Q: The target is a restriction endonuclease from an unclassified Streptomyces, possibly just one domain of it: MAHRTAPAPTAAEHPRTELPDLETMRVSVRHALVEGPQAEELMTLAETLRGHMRVLMPEVSELAARQPRNAMAAVGARAAIQEADRKLRVGDGGTQALRLALVQRLARCVDSLCRHYENLGGQA

The starting nanobody, numbered sequentially along its chain, is: DVQLQESGGGLVQAGGSLRLSCAASGSILSFITIGWWRQAPGKEREFVARIFRDGSIKLADSVKGRFTISIDSAENTLALQMNRLKPEDTAVYYCFAFGSDDYWGQGTQVTVSS

Backbone model:
């Protein structure tokens, strides 16, 4: 069986535009917080939400850095990023109830980051 | 209190290369994001490149394919390799980090002559 290894691609793994898809992210948030996810999907949904956070956090950070340091919008955005960063370091729960609680907390972080992104003038 | 110190700026002819370095007084791996911004006279600061804590990298469209950003964890430095420089790259380049607060370096001048 032939096997070929290419060099690792360069950086900039962010999808082709610098524009996060807030519509898709909010679908995941509503599923987590309103529709109620099935137990079998909790881990996948958690990873989807973490992915959204990893896309949004740098984008919100960039927009906040354009603002005066003490602007209220920038202060709030930085606090949201710091909270999301803390939540990314929380491990999965051992029970379905703990996994659901984690999914809901991750979803609230995504929702907050979406709002900050828009408030700072981000384009989606 | 974190201090960031840039070095490596200077005058270079168009098509040339420069490597910028940013030394941090605290652990560079502890930041949520670290990167480079630049400001040309009379213009707003412009994003250049950053590395996020998860290792992901973003480069501004204007520098993709020409600039490379990296961390040397052993030296506790952030680097920006700038190749194929153009006069439009002329600016003061600032190291930026975000963690417990925003931190900015004092900047290093890069001048690209035609």
């Amino acid at each position: 069986m032939a096997h070929r290894t290419a060099p690792a691609p360069t950086a900039a793994e962010h999808p082709r535009t610098e524009l996060p898809d807030l519509e898709t992210m909010r679908v995941s948030v509503r599923h987590a917080l309103v529709e109620g996810p099935q137990a079998e999907e909790l881990m996948t949904l958690a990873e989807t939400l973490r992915g959204h956070m990893r896309v949004l956090m740098p984008e919100v950070s960039e927009l906040a850095a354009r603002q005066p340091r003490n602007a209220m919008a920038a202060v709030g955005a930085r606090a949201a990023i710091q909270e999301a960063d803390r939540k990314l370091r929380v491990g999965d729960g051992g029970t379905q109830a703990l996994r659901l609680a984690l999914v809901q907390r991750l979803a609230r972080c995504v929702d907050s980051l979406c709002r900050h992104y828009e408030n700072l003038g981000g384009q989606a | 209190d974190v201090q960031l110190q840039e070095s490596g700026g200077g005058l270079v002819q168009a098509g040339g290369s420069l490597r910028l370095s940013c030394a941090a007084s605290g652990s560079i791996l502890s930041f949520i994001t670290i990167g480079w911004w630049r400001q040309a006279p009379g213009k707003e600061r412009e994003f250049v490149a950053r590395i996020f804590r998860d290792g992901s990298i973003k480069l501004a469209d204007s520098v993709k394919g020409r600039f490379t950003i990296s961390i040397d964890s052993a030296e506790n430095t952030l680097a920006l390799q700038m190749n194929r420089l153009k006069p439009e790259d002329t600016a003061v380049y600032y190291c930026f980090a975000f963690g417990s607060d925003d931190y900015w370096g004092q900047g290093t001048q890069v001048t690209v002559s035609s």

A: All structures and outcomes here are computed predictions rather than measurements, and real binding may differ.

Q: What does D101P do? The binder's Asp101, in CDR3, forms a salt bridge with the target's Arg69.

A: The mutant is predicted to bind far worse than the starting design, which remains the reference. It has no reliable binding pose. Proline removes the charge and restricts the backbone, and either may matter in this sequence.

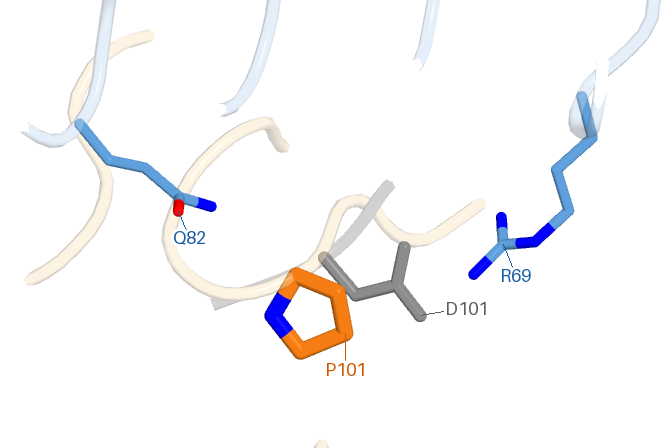
D101P is shown with the old side chain in gray, the new one in orange, and target Arg69 and Gln82 in blue. Dashes in these pictures mark polar contacts in a single prediction; a bond that most other predictions lack is treated as absent in the text.

Q: And F98Y? Phe98 in CDR3 rests against the target's Arg78, Ile81 and Gln82.

A: This is computed to be strongly unfavorable, and the binder cannot be placed with confidence. Tyrosine adds only a hydroxyl, so the site may lack room or a partner for that polar group.

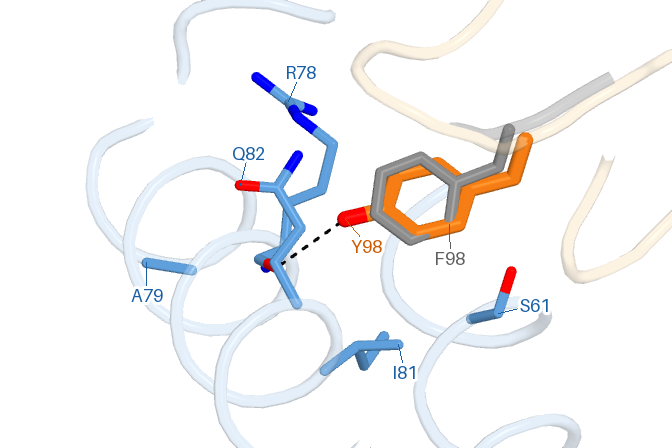
F98Y is shown with target Ser61, Arg78, Ala79, Ile81 and Gln82.

Q: Ile32 in CDR1 lies against the target's Ile81, Gln82 and Asp85. What happens with I32V?

A: Binding is predicted to be much weaker, with no dependable pose. Valine is one carbon shorter, which suggests that isoleucine's reach toward this helix matters.

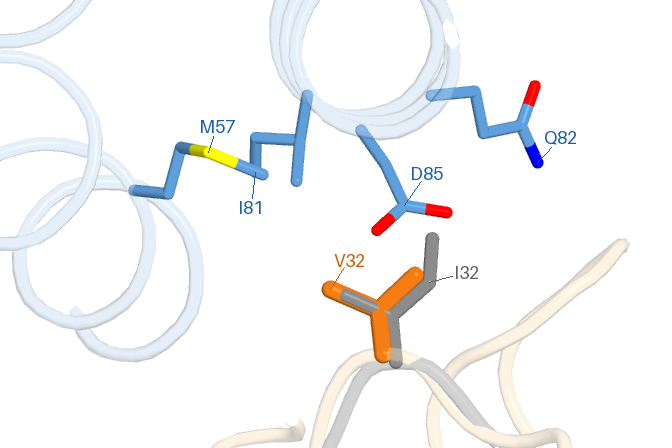
I32V appears beside target Met57, Ile81, Gln82 and Asp85.

Q: What about I32Y, I57L and F98R together? The binder's Ile32 and Phe98 share the target helix carrying Ile81 and Gln82, while Ile57 in CDR2 has no steady contact.

A: That mutant is a far poorer predicted binder, and its placement is uncertain. Tyrosine could crowd the helix, and arginine could be repelled by the target's Arg78, but no single mutation can be blamed.

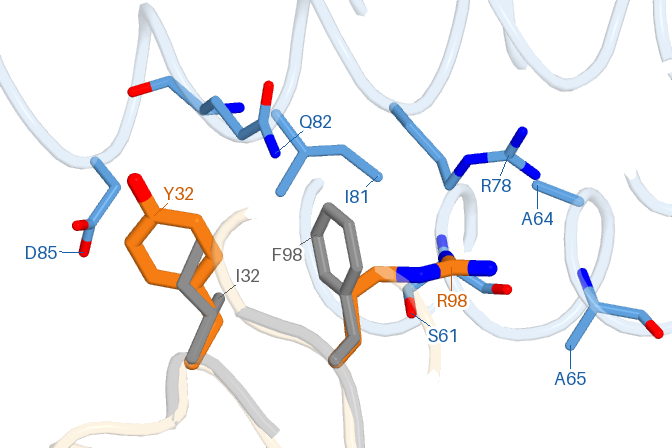
F98R and I32Y are laid onto the reference pose near target Arg78, Ile81, Gln82 and Asp85.

Q: How does I32P fare, replacing that same isoleucine beside the target's Ile81, Gln82 and Asp85?

A: It is predicted to bind much more weakly, and no clear pose emerges. Proline probably cannot fill isoleucine's space and may also bend CDR1.

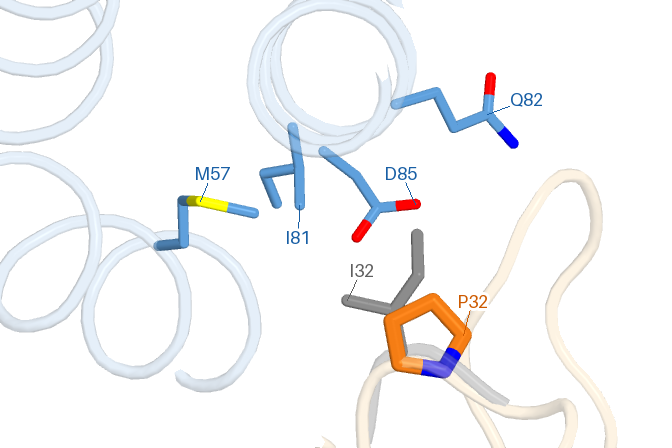
I32P is laid onto the reference pose with target Met57, Ile81, Gln82 and Asp85.

Q: Lys58 in CDR2 makes salt bridges with the target's Glu59 and Glu62. What does K58S do?

A: The mutation is computed to be very unfavorable, leaving the complex poorly defined. Short, neutral serine presumably cannot replace a positive charge that reaches both glutamates.

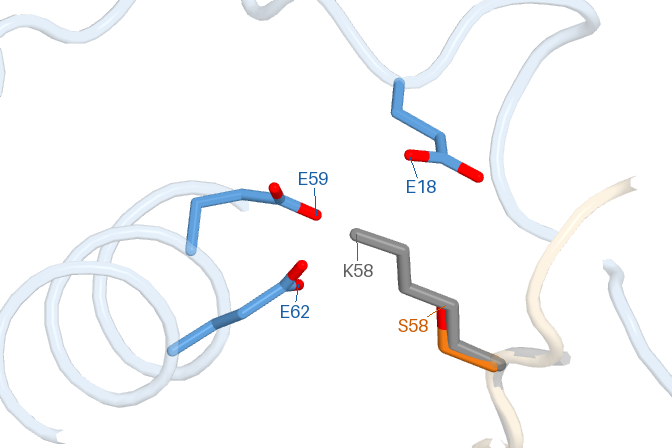
K58S is overlaid on the reference pose near target Glu18, Glu59 and Glu62.

Q: And R53K? Arg53 in CDR2 pairs with the target's Asp85 but also sits near its positively charged Arg89.

A: This mutant is predicted to bind better and becomes the reference. Lys53 keeps both the salt bridge and the like-charged neighbor, so the contacts do not explain the gain. Its smaller charged group may simply fit more easily.

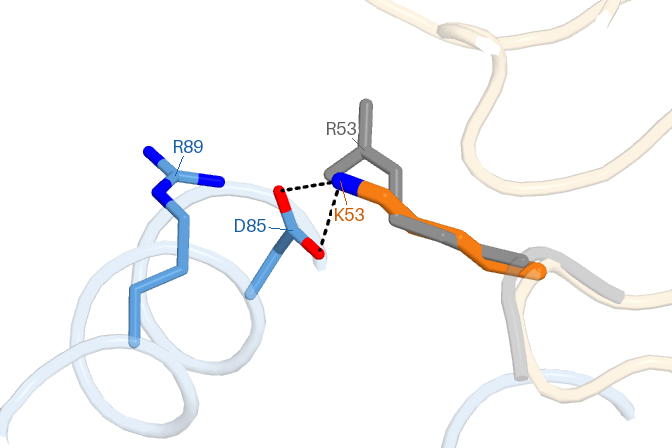
R53K is shown with target Asp85 and Arg89.

Q: What about R50K? Arg50 in CDR2 leans on the target's Pro58.

A: It is predicted to bind far worse than the new reference, with no trustworthy pose. Since the charge is preserved, arginine's length or flat guanidinium group is probably what counts here.

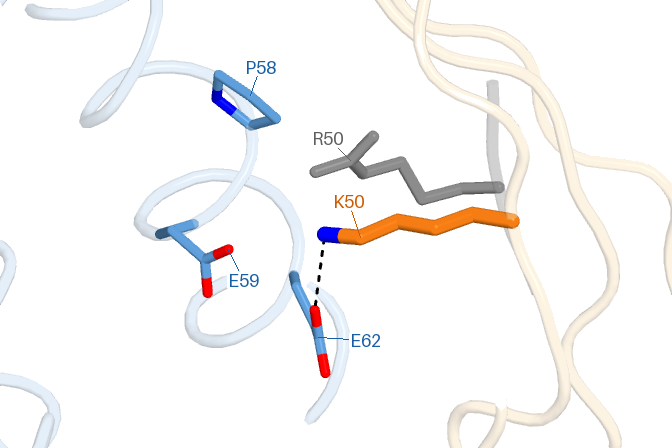
R50K appears with target Pro58, Glu59 and Glu62.

Q: Suppose R50E, F52L and F98L are combined. The binder's Arg50 meets target Pro58, its Phe52 covers target Arg54, Met57 and Pro58, and its Phe98 meets target Arg78, Ile81 and Gln82.

A: The combination is computed to be highly unfavorable, and the binder's position is unresolved. Losing two aromatic rings and placing a negative charge near the target's glutamates could each contribute, but their effects cannot be separated.

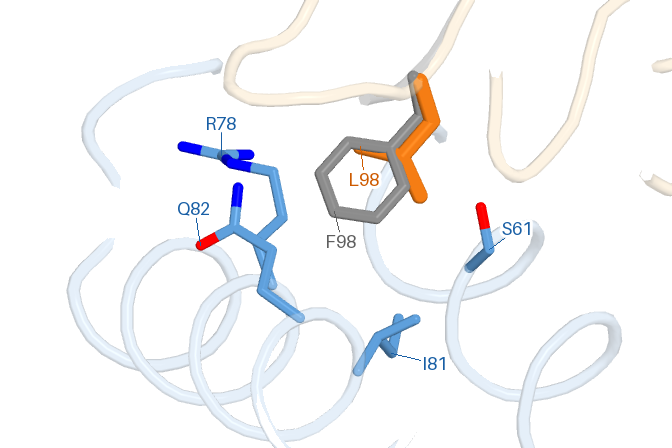
F98L is laid onto the reference pose beside target Ser61, Arg78, Ile81 and Gln82.

Q: What does F52H do alone, changing the CDR2 ring that covers the target's Arg54, Met57 and Pro58?

A: It gives a much poorer predicted binder without a settled pose. Histidine is smaller and more polar, likely a poor match for the nonpolar surface of methionine and proline.

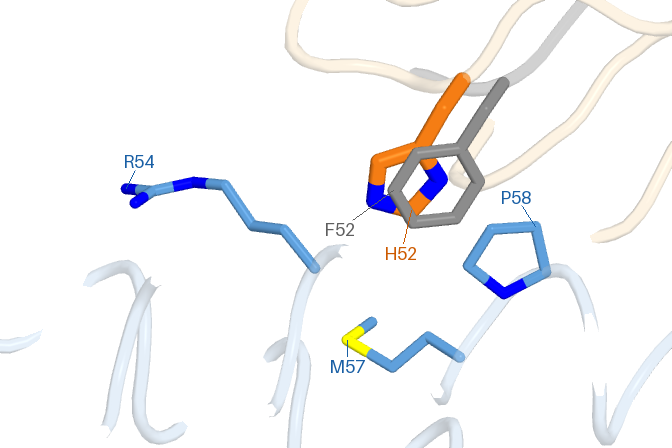
F52H is shown against target Arg54, Met57 and Pro58.

Q: And D101W, at the binder aspartate that pairs with the target's Arg69?

A: This mutant is predicted to bind more weakly, so the reference stands. Trp101 only grazes Arg69, apparently giving up the salt bridge without gaining useful packing.

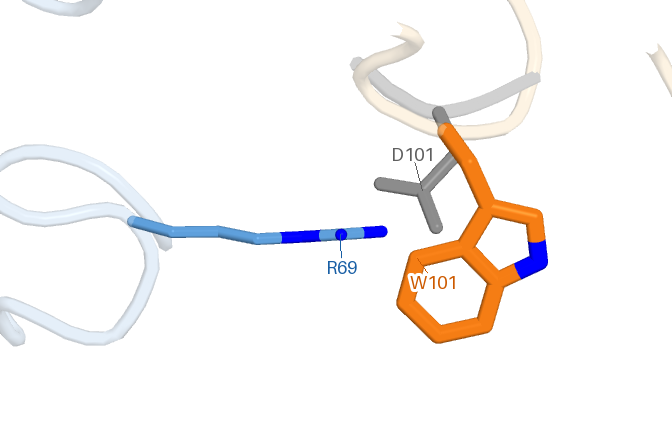
D101W appears next to target Arg69.

Q: Thr33 in CDR1 makes only glancing contact with the target's Ser61. What comes of T33I?

A: It is predicted to bind more tightly, and T33I joins R53K in the reference. Ile33 sits against the target's Pro58, so a larger, nonpolar side chain probably extends the hydrophobic contact around that ring.

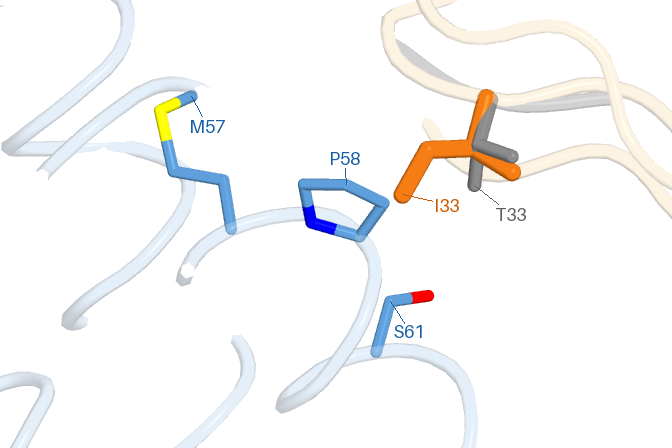
T33I is shown with target Met57, Pro58 and Ser61.

Q: What about S30D? Ser30 in CDR1 has no consistent contact with the target.

A: Predicted binding is about the same, and the mutation is not kept. Asp30 finds no steady partner either, which is probably why the added charge matters little.

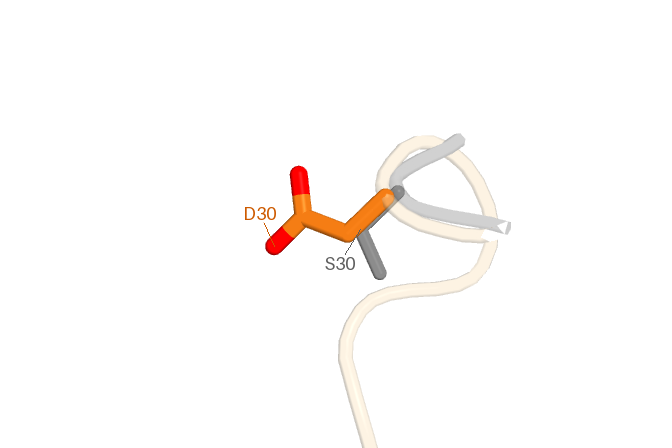
S30D is shown with no target residue close enough to draw.

Q: How does F52Y fare, at the binder ring lying over the target's Arg54, Met57 and Pro58?

A: It is computed to be strongly unfavorable, with no convincing pose. Taken with the histidine mutant, this suggests that the patch prefers a wholly nonpolar ring and may have no space for a hydroxyl.

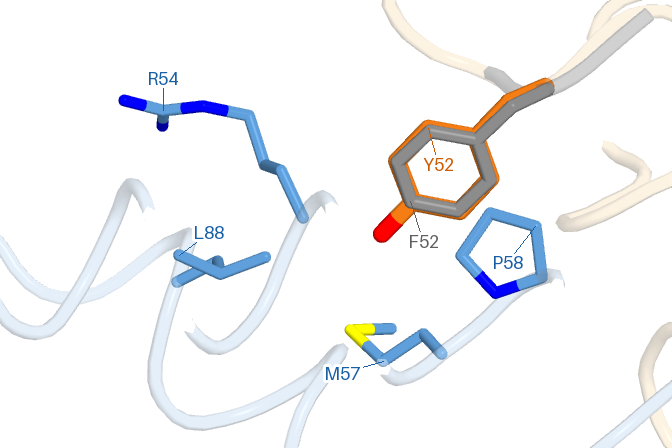
F52Y appears among target Arg54, Met57, Pro58 and Leu88.

Q: What happens with L29S, F31L and D101P together? Leu29 and Phe31 in CDR1 have no steady target contacts, and the binder's Asp101 still pairs with the target's Arg69.

A: This is a better predicted binder, and all three mutations enter the reference. Ser29 and Leu31 make no steady contacts, while Pro101 gives up the salt bridge and just brushes the target's Arg78. The target's Gln82 also loses its contact with the binder's Ile32 and its hydrogen bonds to the backbone of Gly99 and Ser100.

These contacts do not explain the gain. D101P alone is computed to be very unfavorable in the starting design, so its effect seems to depend on the accompanying CDR1 mutations, on R53K and T33I, or on both.

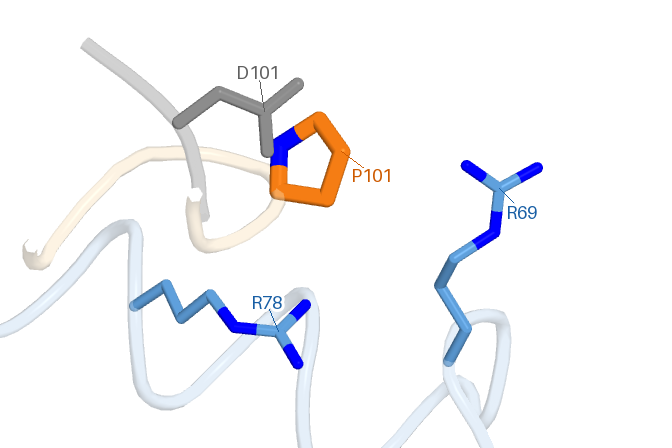
D101P is shown with target Arg69 and Arg78.

Q: And K58R, at the binder lysine that bridges the target's Glu59 and Glu62?

A: Predicted binding is essentially unchanged, so the reference keeps lysine. Arg58 retains the bridge to Glu62, loses the one to Glu59, and lies against the target's like-charged Arg16. The binder's Asp61 gains a hydrogen bond to the backbone of target Thr17, and these gains and losses may cancel.

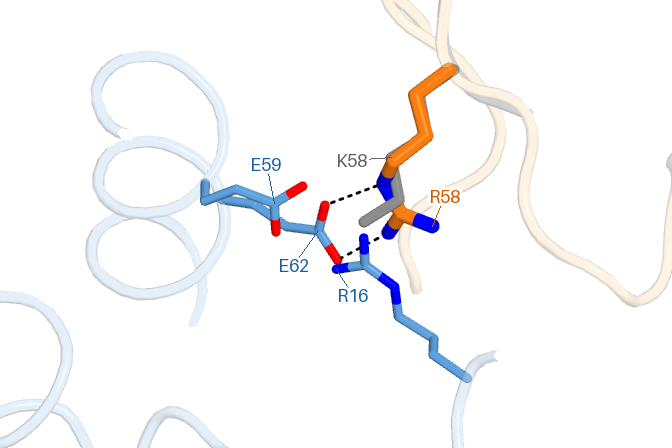
K58R appears with target Arg16, Glu59 and Glu62.

Q: What does F98Q do? The binder's Phe98 still rests on the target's Arg78, Ile81 and Gln82.

A: The mutant is predicted to bind far worse. Gln98 hydrogen-bonds to the target's Ser61 and still meets Arg78, but loses Ile81 and Gln82. The binder's Ile32 and Gly99 regain their contacts with Gln82, yet these apparently cannot make up for the ring's broad nonpolar surface.

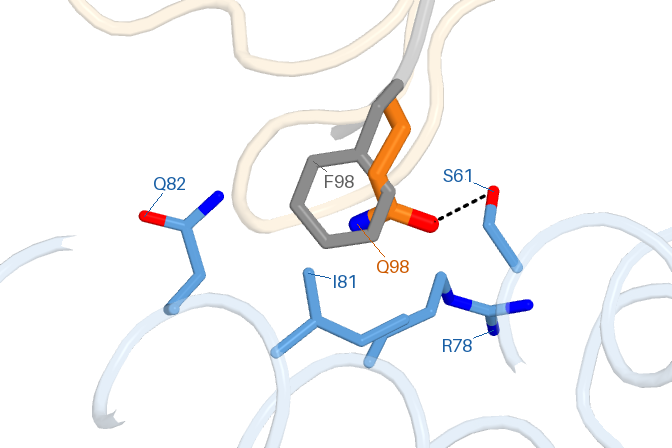
F98Q is shown with target Ser61, Arg78, Ile81 and Gln82.

Q: What about I33V, D54G and P101D together? The binder's Ile33 touches target Pro58, its Asp54 in CDR2 lies against target Arg54, and its Pro101 skims target Arg78.

A: The set is computed to be unfavorable and is not carried forward. Val33 only lightly contacts the target's Pro58 and Ser61, Gly54 has no steady partner, and Asp101 restores the bridge to target Arg69. The pose shifts, with the binder's Ile32 gaining contact with target Ile81 and Gln82, and its Gly99 backbone bonding to Gln82. Lost packing at positions 33 and 54 may outweigh those gains, though no mutation is isolated.

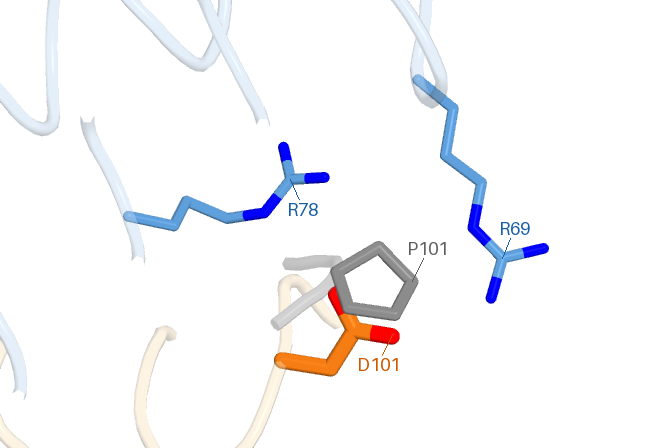
P101D appears beside target Arg69 and Arg78.

Q: Which design comes out best overall?

A: The reference carrying L29S, F31L, T33I, R53K and D101P is predicted to bind far better than the starting design, with a confidently modelled interface. Its sequence is: DVQLQESGGGLVQAGGSLRLSCAASGSISSLIIIGWWRQAPGKEREFVARIFKDGSIKLADSVKGRFTISIDSAENTLALQMNRLKPEDTAVYYCFAFGSPDYWGQGTQVTVSS

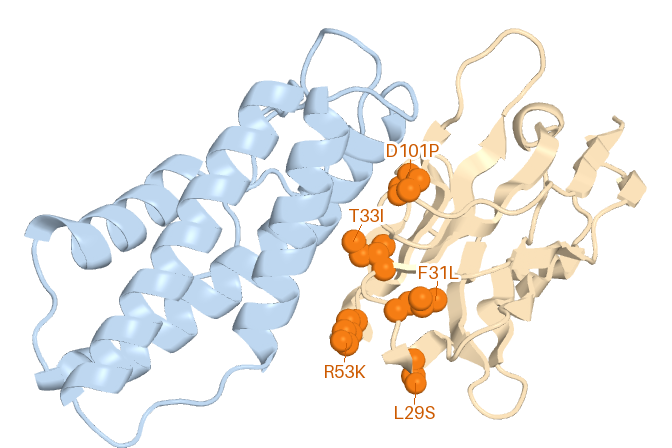
The whole final complex shows the target in pale blue and the binder in pale orange, with side chains that differ from the start as orange spheres.

Q: What does this target want from a binder?

A: The predictions favor closely fitted nonpolar side chains on its helices. The binder's Phe52 and Ile33, together with Arg50, gather around target Pro58, while its Phe98 and Ile32 cover the stretch from target Arg78 to Asp85. The binder's Phe96 and framework residues Trp37 and Phe47 add contacts across target Glu62, Ala65 and Arg66, although no mutant tests them.

Around this core, the predictions favor complementary charges: lysine at binder position 53 for target Asp85, and lysine or arginine at 58 for the acidic patch around target Glu62. The binder's Asp102, also untested, pairs with target Arg78. Position 101 depends on context, since its salt bridge is dispensable in the best design.

The changes to avoid, by these predictions, are putting polar groups on or in place of the binder's Phe52 and Phe98, shortening Ile32, replacing Arg50, and removing the positive charge at 58. Even a conservative swap at these positions can carry a large predicted cost, so shape appears to matter as much as chemical class.